# An antibody Fv against a WXG100 family protein

The target is a WXG100 family type VII secretion target from Clostridia, possibly one domain of a larger protein.

Target sequence: MAIKSSPEVVRDMKSTIQKTVTSIQGIQQNVKGAMRSGASWNDAHGMQYQALMKRIAQLTQSPMATLIAAGPKLERLATALDRYGKVKF

Starting antibody, heavy and light variable domains: VH: QVQLRESGPGLVKPSQTLSLTCTVSGDSITSPRYIWNWIRQRPGRGLEWIGYIFHNGYAVYNPSLRSRIAISLETAKNQLSLRLSSVSAADTAIYYCARERYVRIGGGRYDYIDFWGQGTLVTVSS VL: DIQMTQSPSSLSASVGDRVTITCRASHNVISKLNWYQQKPGKAPKLLIYAASRLHSGVPSRFSGSGSRTDFTLTISSLQPEDFAAYYCQQDFPLTTTFGQGTRLEIK

Co-folded model of the target and the binder:
Amino acid sequence: MAIKSSPEVVRDMKSTIQKTVTSIQGIQQNVKGAMRSGASWNDAHGMQYQALMKRIAQLTQSPMATLIAAGPKLERLATALDRYGKVKF
Amino acid sequence: QVQLRESGPGLVKPSQTLSLTCTVSGDSITSPRYIWNWIRQRPGRGLEWIGYIFHNGYAVYNPSLRSRIAISLETAKNQLSLRLSSVSAADTAIYYCARERYVRIGGGRYDYIDFWGQGTLVTVSS
Amino acid sequence: DIQMTQSPSSLSASVGDRVTITCRASHNVISKLNWYQQKPGKAPKLLIYAASRLHSGVPSRFSGSGSRTDFTLTISSLQPEDFAAYYCQQDFPLTTTFGQGTRLEIK
């Protein structure tokens, strides 16, 4: 019977969230660079490109605060579950 | 060479809107190379980033101040502006505008602020 | 929200001393960290960018090191003109945060 312990499950989710944060940060940095790369366009396509870059920057900001805050919370929960499992009656 | 000069009222009453202008000489604010920053320093305190604006008018703000900030470009005058609404004594500070640029090192971009204005003191007092 | 913590808040040292100022980020900033010097009554000026790259015209006694979350500014032999406040600054990935500053006094 292959059963993951409760602390293992919680730490697996923490790891997944940390990788997601890293990926979103990469997108945000690429957008900061792309703002400066596409600026030579001053036609309708250039305006569409700039609008898309703006929207990506905006959409990535909101989930970042929540995702970053989740990591420490999940670690505190995993630690508490470790301690619970060690308590002897 | 590039020069940045902040200007605006030295005294603002509480609850009013603080409005500052930064005049840029020697560079175009529409150059895609640069990002234009506002930074302030309260008396006896450290530097606090307010926000920046790209050449295309897209602005990014300090989350703690975002609801009160508007940064914009006036391209015809080669100026950027800062508006900070609903001011209080806590907004008394020296306000700087500053030029940000980048270099590429390997595959990465590394931004830094390479020129600062002289700063302008804004006092919020009844 | 990224937090930047500088240590120490203030420091006194003698001419010729080796001085170390540290900066800790609340998350990985991937060497996107700059150091600025501000003399009394003046605007700040850039010393170090990309964690370790010396800006043009900055004396070679200044150096920066570190990566990810822990960064250090070192002055190898303190000079009288180094009396100033020092600030670290991160800009990863979009927003900017300055450390609270370190005041360096020269005896």
């Amino acid at each position: 019977m292959a059963i993951k312990s409760s602390p293992e499950v919680v730490r697996d989710m923490k790891s997944t969230i940390q990788k997601t944060v890293t990926s979103i940060q990469g997108i945000q940095q690429n957008v900061k660079g792309a703002m400066r790369s596409g600026a030579s366009w001053n036609d309708a396509h250039g305006m569409q490109y700039q609008a898309l870059m703006k929207r990506i920057a905006q959409l990535t900001q909101s989930p970042m605060a929540t995702l970053i805050a989740a990591g420490p919370k999940l670690e505190r929960l995993a630690t508490a579950l470790d301690r619970y499992g060690k308590v002897k009656f | 060479q590039v020069q940045l000069r902040e200007s605006g009222p030295g005294l603002v009453k509480p609850s009013q809107t603080l409005s500052l202008t930064c005049t840029v000489s020697g560079d175009s604010i529409t150059s895609p190379r640069y990002i234009w920053n506002w930074i302030r320093q309260r008396p006896g305190r450290g530097l606090e980033w307010i926000g920046y604006i790209f050449h295309n008018g897209y602005a990014v703000y300090n989350p703690s101040l975002r609801s009160r900030i508007a940064i914009s470009l006036e391209t015809a005058k080669n100026q950027l502006s800062l508006r900070l609404s609903s001011v209080s004594a806590a907004d008394t500070a020296i306000y700087y505008c500053a030029r940000e640029r980048y270099v590429r090192i390997g595959g990465g971009r590394y931004d830094y602020i390479d020129f600062w204005g002289q700063g302008t003191l804004v006092t919020v007092s009844s | 929200d990224i937090q930047m913590t500088q240590s120490p808040s203030s420091l006194s040292a003698s001419v010729g001393d080796r001085v170390t100022i540290t900066c800790r980020a609340s998350h990985n900033v991937i060497s996107k960290l700059n150091w600025y010097q501000q003399k009394p009554g003046k605007a700040p000026k850039l010393l170090i960018y990309a964690a370790s790259r010396l800006h043009s015209g900055v004396p070679s006694r200044f150096s920066g090191s570190g990566s990810r979350t822990d960064f250090t500014l070192t002055i190898s032999s303190l000079q009288p003109e180094d009396f100033a406040a020092y600030y670290c600054q991160q800009d990863f990935p979009l927003t900017t945060t300055f450390g609270q500053g370190t005041r360096l006094e020269i005896k």

Structures and outcomes alike were computed, not measured: each effect came from comparing how a structure prediction model rated the interfaces.

## Light-chain CDR3 and its heavy-chain neighbors

Residues are numbered sequentially along the heavy chain (HC) and the light chain (LC). The first variant combined HC I113->F in CDR3, LC I30->R in CDR1 and LC P93->S in CDR3. Neither isoleucine had a steady contact with the target. LC P93 packed against target Q25 and Q28, and its backbone hydrogen-bonded to Q29. Binding strength for the I113->F, I30->R, P93->S variant was predicted to be lower than for the parent sequence, which stayed in place. The model gave no reliable placement for this variant, so its new contacts are unknown. One possible reason is that serine is small and reached less of the glutamine surface than proline had.

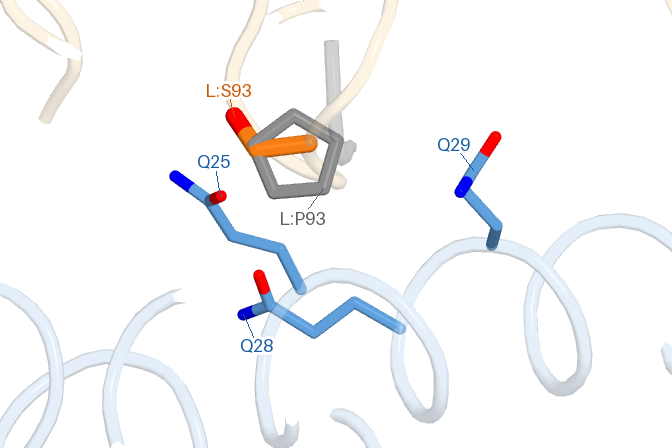
Close-up of LC P93->S, with the old side chain in gray, the new one in orange and target residues Q25, Q28 and Q29 in blue. Only one of the repeated predictions is pictured each time, with dashes for its possible hydrogen bonds; the description keeps to bonds found in a majority of the models.

The next variant carried HC P32->V in CDR1, HC F54->L in CDR2 and LC F92->M in CDR3. In the parent, HC P32 rested on target A39, HC F54 covered K32, M35 and R36, and LC F92 lay against Q25 and Q29. Here's what P32->V, F54->L and F92->M together did to this binder, as predicted: they lowered affinity by a wide margin. The parent was kept. The interface could not be modelled with confidence. Two aromatic rings were lost at once, which may have weakened packing on both sides of the site, but the three mutations cannot be separated.

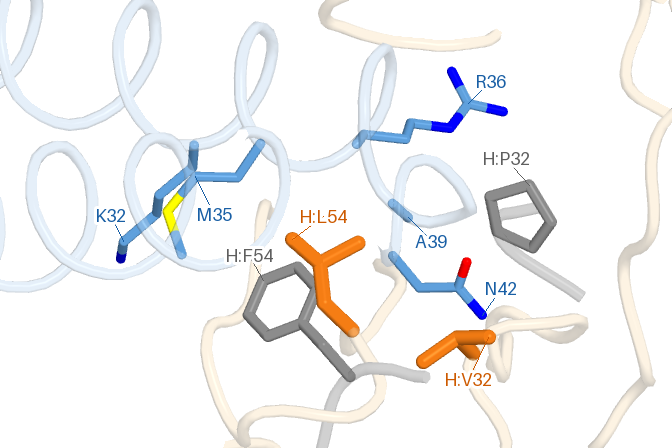
Close-up of HC F54->L and HC P32->V, with target residues K32, M35, R36, A39 and N42.

Another variant joined HC N56->F in CDR2 to two light-chain CDR3 mutations, P93->T and L94->E. HC N56 made only slight contact with target M35 and Q50. LC P93 had the contacts already described, and LC L94 packed against Q28 and K32. For the N56->F, P93->T, L94->E variant, we'd expect binding to be much weaker than the parent sequence's, and none of the three was carried forward. The model was again too unsure of the pose to show what replaced the old contacts. L94->E put a charge where a nonpolar side chain had packed, a plausible cost even with positively charged K32 nearby.

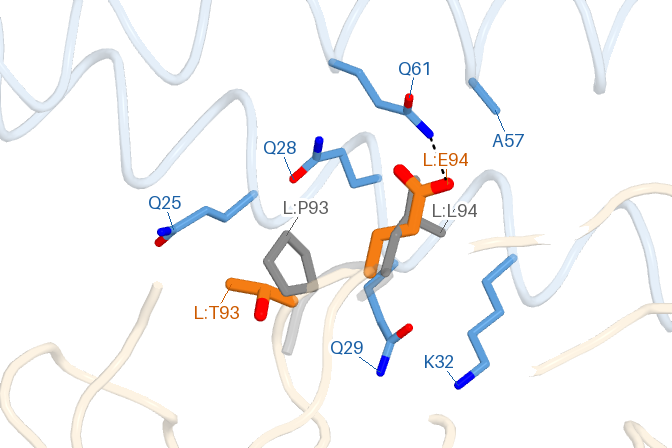
Close-up of LC L94->E and LC P93->T, with target residues Q25, Q28, Q29, K32, A57 and Q61.

## CDR1 of both chains, around Q29 and K32

This variant paired LC K32->Y in CDR1 with LC P93->Q in CDR3. The binder's K32 hydrogen-bonded to target Q29 and packed on it, while P93 touched Q25, Q28 and Q29. Engineered into the parent sequence, the K32->Y and P93->Q mutations were predicted to tighten binding to the target, and both were carried forward.

LC Y32 still packed on Q29, and LC Q93 now reached I68, as did LC I2. HC H55 gained a side-chain hydrogen bond to the backbone of R36, and HC D111 now packed on target K32. In exchange, HC P32 lost A39, HC Y52 lost its packing on K32, and LC F92 lost Q29. Removing a positive charge from a binder surface that faces target K32 and R36 may have helped, though the two mutations were not tested apart.

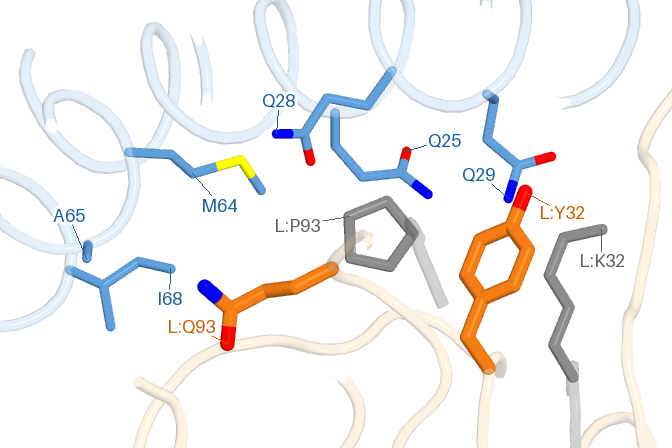
Close-up of LC P93->Q and LC K32->Y, with target residues Q25, Q28, Q29, M64, A65 and I68.

The variant that followed changed HC I35->A in CDR1, HC Y102->L in CDR3 and LC Y32->G in CDR1. HC I35 packed on target K32 and R36, HC Y102 on R36, and LC Y32 on Q29. Binding strength for the I35->A, Y102->L, Y32->G variant was predicted to be far lower than for the parent sequence, which remained the basis for further work. No trustworthy pose emerged. I35->A and Y32->G each cut a large side chain down to little or nothing, so lost packing is a likely cause, with the shares unknown.

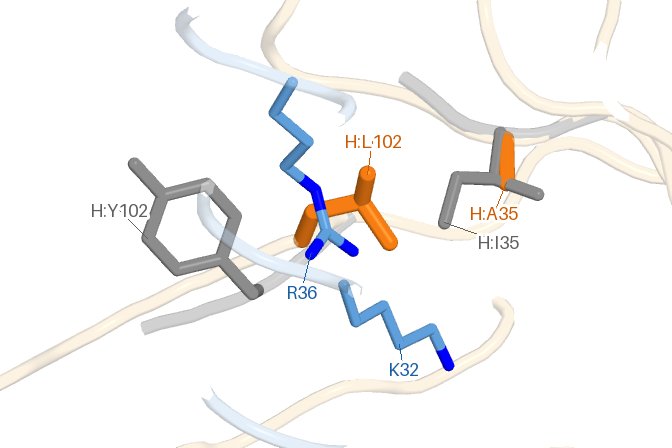
Close-up of HC Y102->L and HC I35->A, with the variant laid onto the parent's pose and target residues K32 and R36.

Next came HC Y52->S and HC F54->Y, both in CDR2, with LC L94->A in CDR3. HC Y52 had only a light touch on target K32. HC F54 packed on K32 and M35, and LC L94 on Q28, K32 and A57. Here's what Y52->S, F54->Y and L94->A did to this binder by prediction: they lowered affinity sharply, and the parent stood. The new contacts could not be placed reliably. Alanine offers much less nonpolar surface than leucine, which may account for part of the loss.

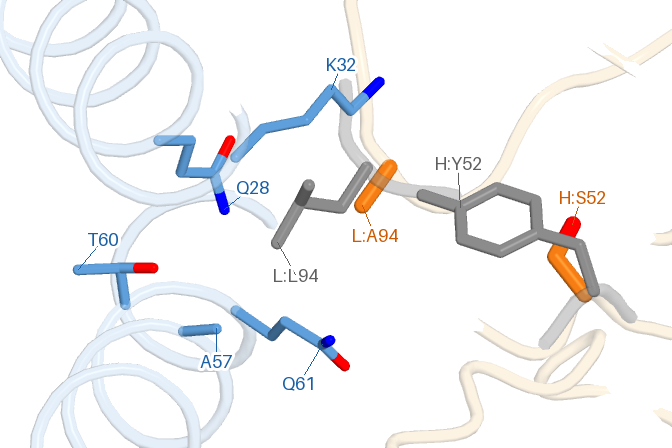
Close-up of LC L94->A and HC Y52->S, with target residues Q28, K32, A57, T60 and Q61.

## The light-chain face near Q25, Q29 and K32

Three light-chain mutations were combined here: I30->M in CDR1, and D91->S and T96->F in CDR3. LC D91 formed a salt bridge with target K32, while I30 and T96 had no steady contact. For the I30->M, D91->S, T96->F variant, we'd expect binding to be stronger than the parent sequence's, and it became the new parent.

The direct gains were modest. LC M30 grazed Q25, S91 grazed Q29 and F96 grazed K32. HC Y52 gained a hydrogen bond to K32, while LC Y32 no longer packed on Q29. Acidic residues on the heavy chain, E100 and D111, had also bridged K32 in the starting design, so the D91 charge may have been dispensable. The contacts do not show which mutation helped.

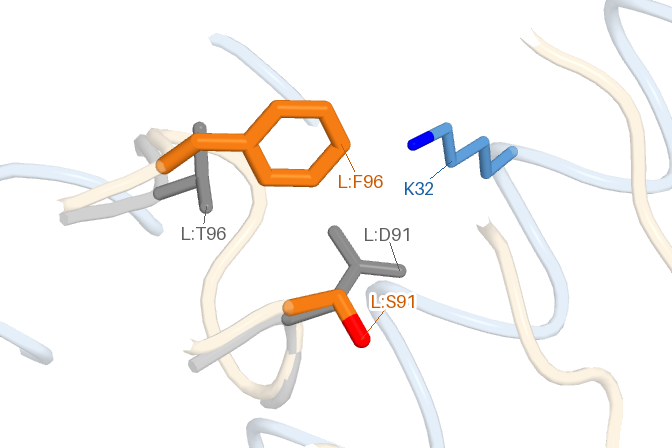
Close-up of LC D91->S and LC T96->F, with target residue K32.

A further variant made LC Y32->S in CDR1 and LC S91->G in CDR3. LC Y32 now packed on target Q25, and LC S91 lightly touched Q29. Engineered into the parent sequence, Y32->S and S91->G were predicted to loosen binding to the target, so neither was kept. LC S32 had no steady contact, whereas G91 kept the same light touch on Q29. HC R109 also lost its packing on G33. Losing the tyrosine ring is the likelier cause, since the contact at position 91 hardly changed.

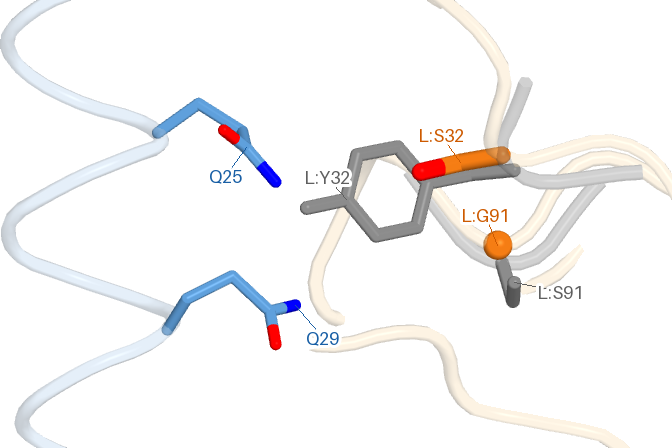
Close-up of LC Y32->S and LC S91->G, with target residues Q25 and Q29.

## Aromatic contacts and heavy-chain CDR3

This variant brought together HC P32->G in CDR1, HC F54->Y in CDR2 and LC F92->H in CDR3. HC P32 made slight contact with target R36, and HC F54 packed on K32, M35 and R36. LC F92 packed among V21, Q25 and M64, with its backbone hydrogen-bonded to Q25. Binding strength for the P32->G, F54->Y, F92->H variant was predicted to be far lower than for the parent sequence, and the parent was retained. The predicted pose was too uncertain to read. Histidine is more polar than phenylalanine and probably suited V21 and M64 less well, though the other two mutations may have contributed.

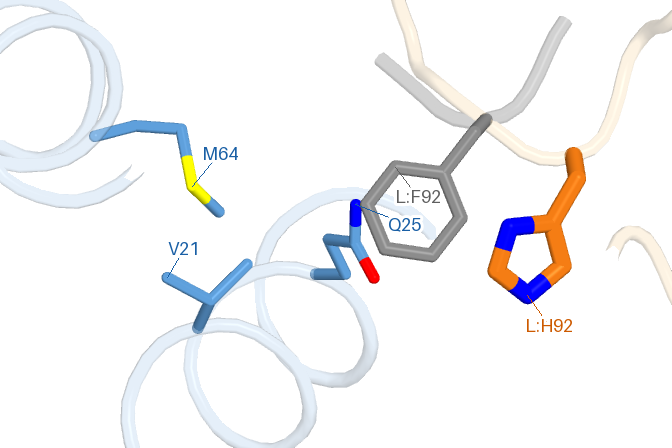
Close-up of LC F92->H, with target residues V21, Q25 and M64.

The next pair was HC Y102->V and LC F96->Y, both in CDR3. HC Y102 packed on target R36, and LC F96 grazed K32. Here's what Y102->V and F96->Y did to this binder, going by the prediction: they left affinity about unchanged, and the parent was not replaced. HC V102 still packed on R36, and LC Y96 gained a hydrogen bond to K32. HC Y52 lost its own hydrogen bond to K32, and HC H55 lost its packing on A39. These gains and losses may have offset each other.

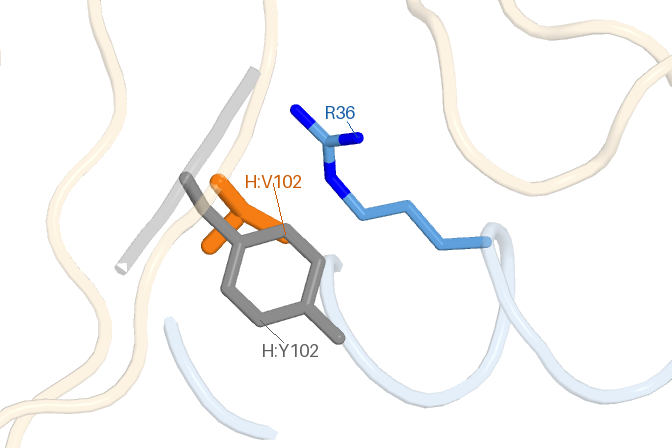
Close-up of HC Y102->V, with target residue R36.

Two more CDR3 mutations followed, HC R101->Y and LC L94->I. HC R101 made slight contact with target R36, while LC L94 packed on Q28, K32, A57 and Q61. For the R101->Y, L94->I variant, we'd expect binding to be weaker than the parent sequence's, which was left as it was. HC Y101 touched R36 as lightly as before, but LC I94 kept only Q28 and Q61. HC H55 also lost its hydrogen bond to the R36 backbone and its packing on A39. Isoleucine is as nonpolar as leucine but differently shaped, which may explain the lost contact with K32 and A57.

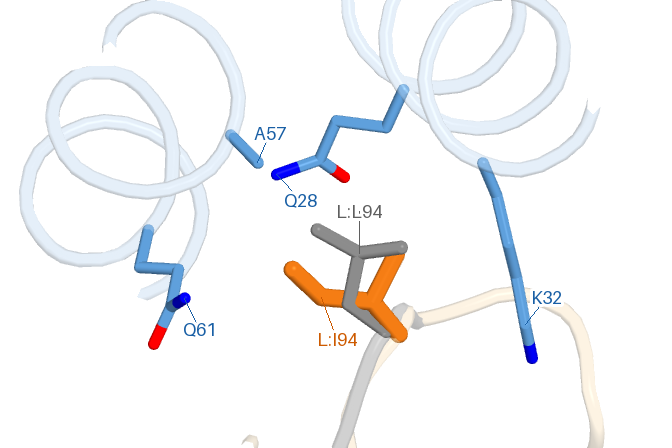
Close-up of LC L94->I, with target residues Q28, K32, A57 and Q61.

## Heavy-chain CDR2 and its surroundings, from K32 to K54

Here the mutations were HC N56->D and Y58->F in CDR2, with HC R109->P in CDR3. HC N56 hydrogen-bonded to target Q50, Y58 packed on M35, K54 and A57, and R109 packed on G33. Engineered into the parent sequence, N56->D, Y58->F and R109->P were predicted to tighten binding to the target, and all three were carried forward.

HC D56 formed a salt bridge with K54. HC F58 packed on M35, K54 and Q58, and P109 lightly touched Q29 and R36. The LC F92 backbone gained a hydrogen bond to Q29. Against that, HC H55 lost A39, HC E100 lost a salt bridge with R36, and LC L94 lost Q61. An acid facing a lysine is a reasonable explanation for the gain, but the three mutations were not separated.

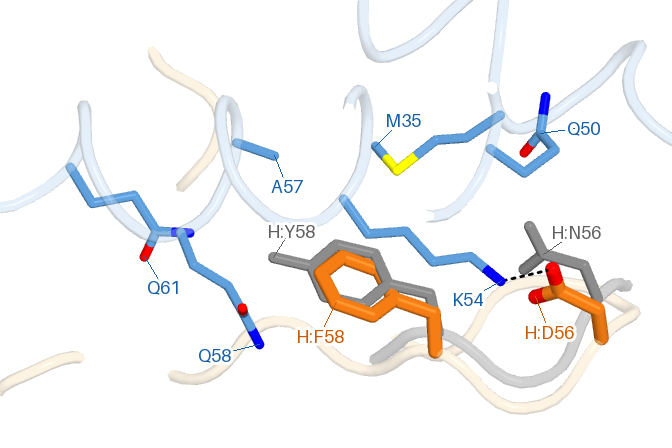
Close-up of HC Y58->F and HC N56->D, with target residues M35, Q50, K54, A57, Q58 and Q61.

The next variant combined HC I35->N in CDR1 with LC F96->I in CDR3. HC I35 packed on target K32 and R36, and LC F96 only grazed K32. Binding strength for the I35->N, F96->I variant was predicted to be far lower than for the parent sequence, which was kept. Its pose was not dependable enough to list new contacts. Asparagine is polar where isoleucine had offered nonpolar packing, a likely contributor given how little F96 had touched.

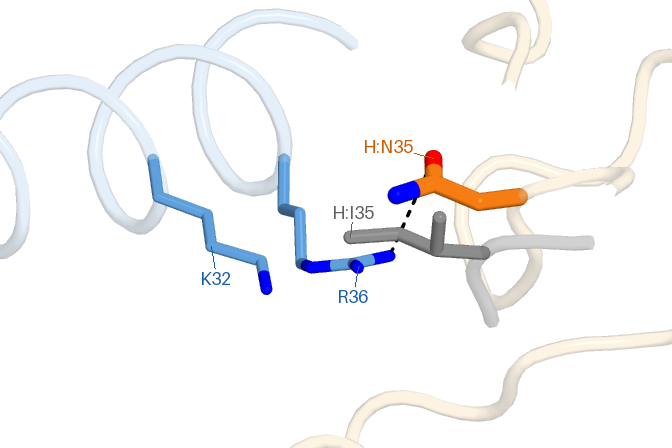
Close-up of HC I35->N, with target residues K32 and R36.

Another variant changed HC F54->Y in CDR2, HC E100->V in CDR3 and LC F92->M in CDR3. HC F54 packed on target K32 and M35, and HC E100 formed a salt bridge with K32. LC F92 packed on V21, Q25 and M64, with backbone hydrogen bonds to Q25 and Q29. Here's what F54->Y, E100->V and F92->M were predicted to do to this binder: they lowered affinity greatly, and none was adopted.

HC Y54 kept M35 only, V100 barely met R36, and LC M92 packed on Q25 and Q29, with one backbone hydrogen bond, to Q29. HC Y52 lost its hydrogen bond to K32, and HC H55 lost its bonds to the M35 and R36 backbones. New contacts from HC P32 to A39, and from the backbones of HC R33 to R36 and LC S91 to K32, did not make up for this. Valine cannot offer K32 a charge, which probably accounts for some of the drop.

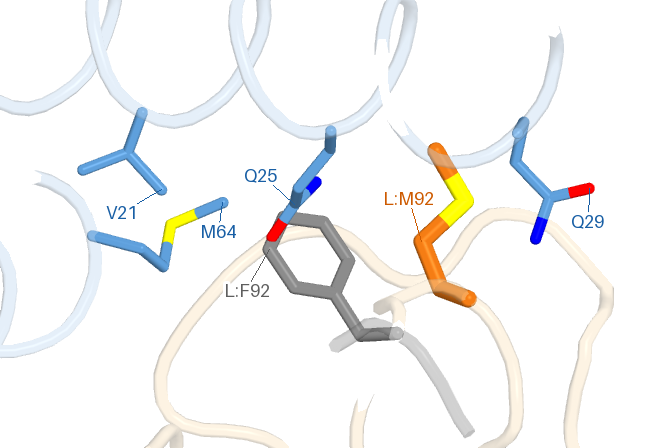
Close-up of LC F92->M, with target residues V21, Q25, Q29 and M64.

This variant took HC F54->D and HC D56->A in CDR2 and LC Y32->R in CDR1. HC F54 packed on target K32 and M35, HC D56 formed its salt bridge with K54, and LC Y32 packed on Q25. For the F54->D, D56->A, Y32->R variant, we'd expect binding to be much weaker than the parent sequence's, and the parent was unchanged.

HC D54 only brushed M35, A56 kept just a backbone hydrogen bond to K54, and LC R32 packed on Q29. HC P32 regained A39, but HC Y52 lost its hydrogen bond to K32, HC H55 its bond to the R36 backbone, and the LC F92 backbone its bond to Q29. The missing salt bridge to K54 is one likely cause among several.

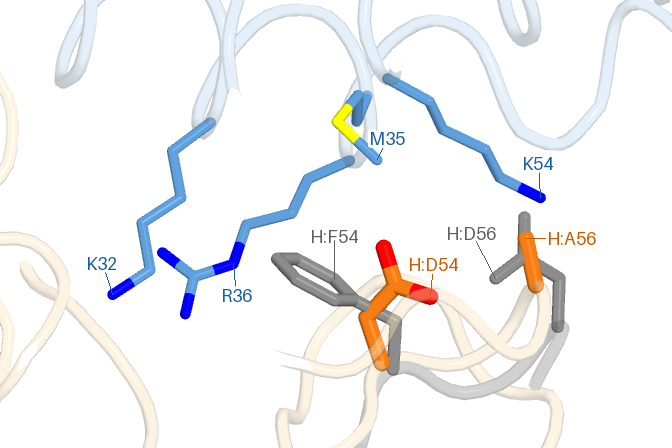
Close-up of HC F54->D and HC D56->A, with target residues K32, M35, R36 and K54.

## The final design

The best design overall carried HC N56->D, Y58->F and R109->P, with LC I30->M, K32->Y, D91->S, P93->Q and T96->F. Its binding was predicted to be far stronger than the starting antibody's.

Final antibody, heavy and light variable domains: VH: QVQLRESGPGLVKPSQTLSLTCTVSGDSITSPRYIWNWIRQRPGRGLEWIGYIFHDGFAVYNPSLRSRIAISLETAKNQLSLRLSSVSAADTAIYYCARERYVRIGGGPYDYIDFWGQGTLVTVSS VL: DIQMTQSPSSLSASVGDRVTITCRASHNVMSYLNWYQQKPGKAPKLLIYAASRLHSGVPSRFSGSGSRTDFTLTISSLQPEDFAAYYCQQSFQLTFTFGQGTRLEIK

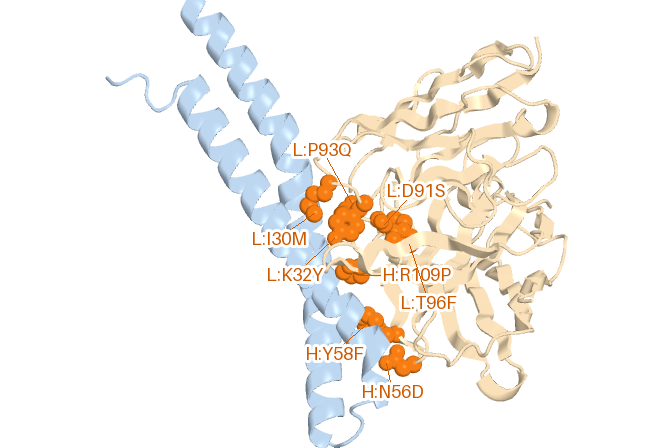
The whole final complex, with the target in pale blue, the binder in pale orange and the side chains that differ from the start as orange spheres.

## What this target wants from a binder

The predictions favor nonpolar and aromatic packing, framed by well-placed acids. On the heavy chain, I35 and F54 cover K32 and its neighbors M35 and R36. Every variant that changed either one fared far worse, including those with tyrosine at 54, although other mutations always came along. Keeping both is the cautious choice.

The target's lysines appear to want acidic partners. HC E100 and D111 serve K32, and HC D56 serves K54. The LC D91 salt bridge could be given up within a set that improved the prediction, so not every charge pair is needed. HC H55, never varied, adds side-chain hydrogen bonds to the backbones of M35 and R36.

On the light chain, F92 sits among V21, Q25 and M64, and neither methionine nor histidine did well there, always in company. Position 94 favors leucine: glutamate, alanine and isoleucine all came with weaker predictions. Position 32 favors tyrosine, since serine, glycine and arginine each appeared in losing sets. At position 93, glutamine came with a gain, while the smaller serine and threonine came with losses.

HC position 102 looks more forgiving, as valine still packed on R36 with little predicted change. What to avoid is trimming or adding polarity to the nonpolar contacts, removing the acids that face K32 and K54, and placing positive charge at LC position 32.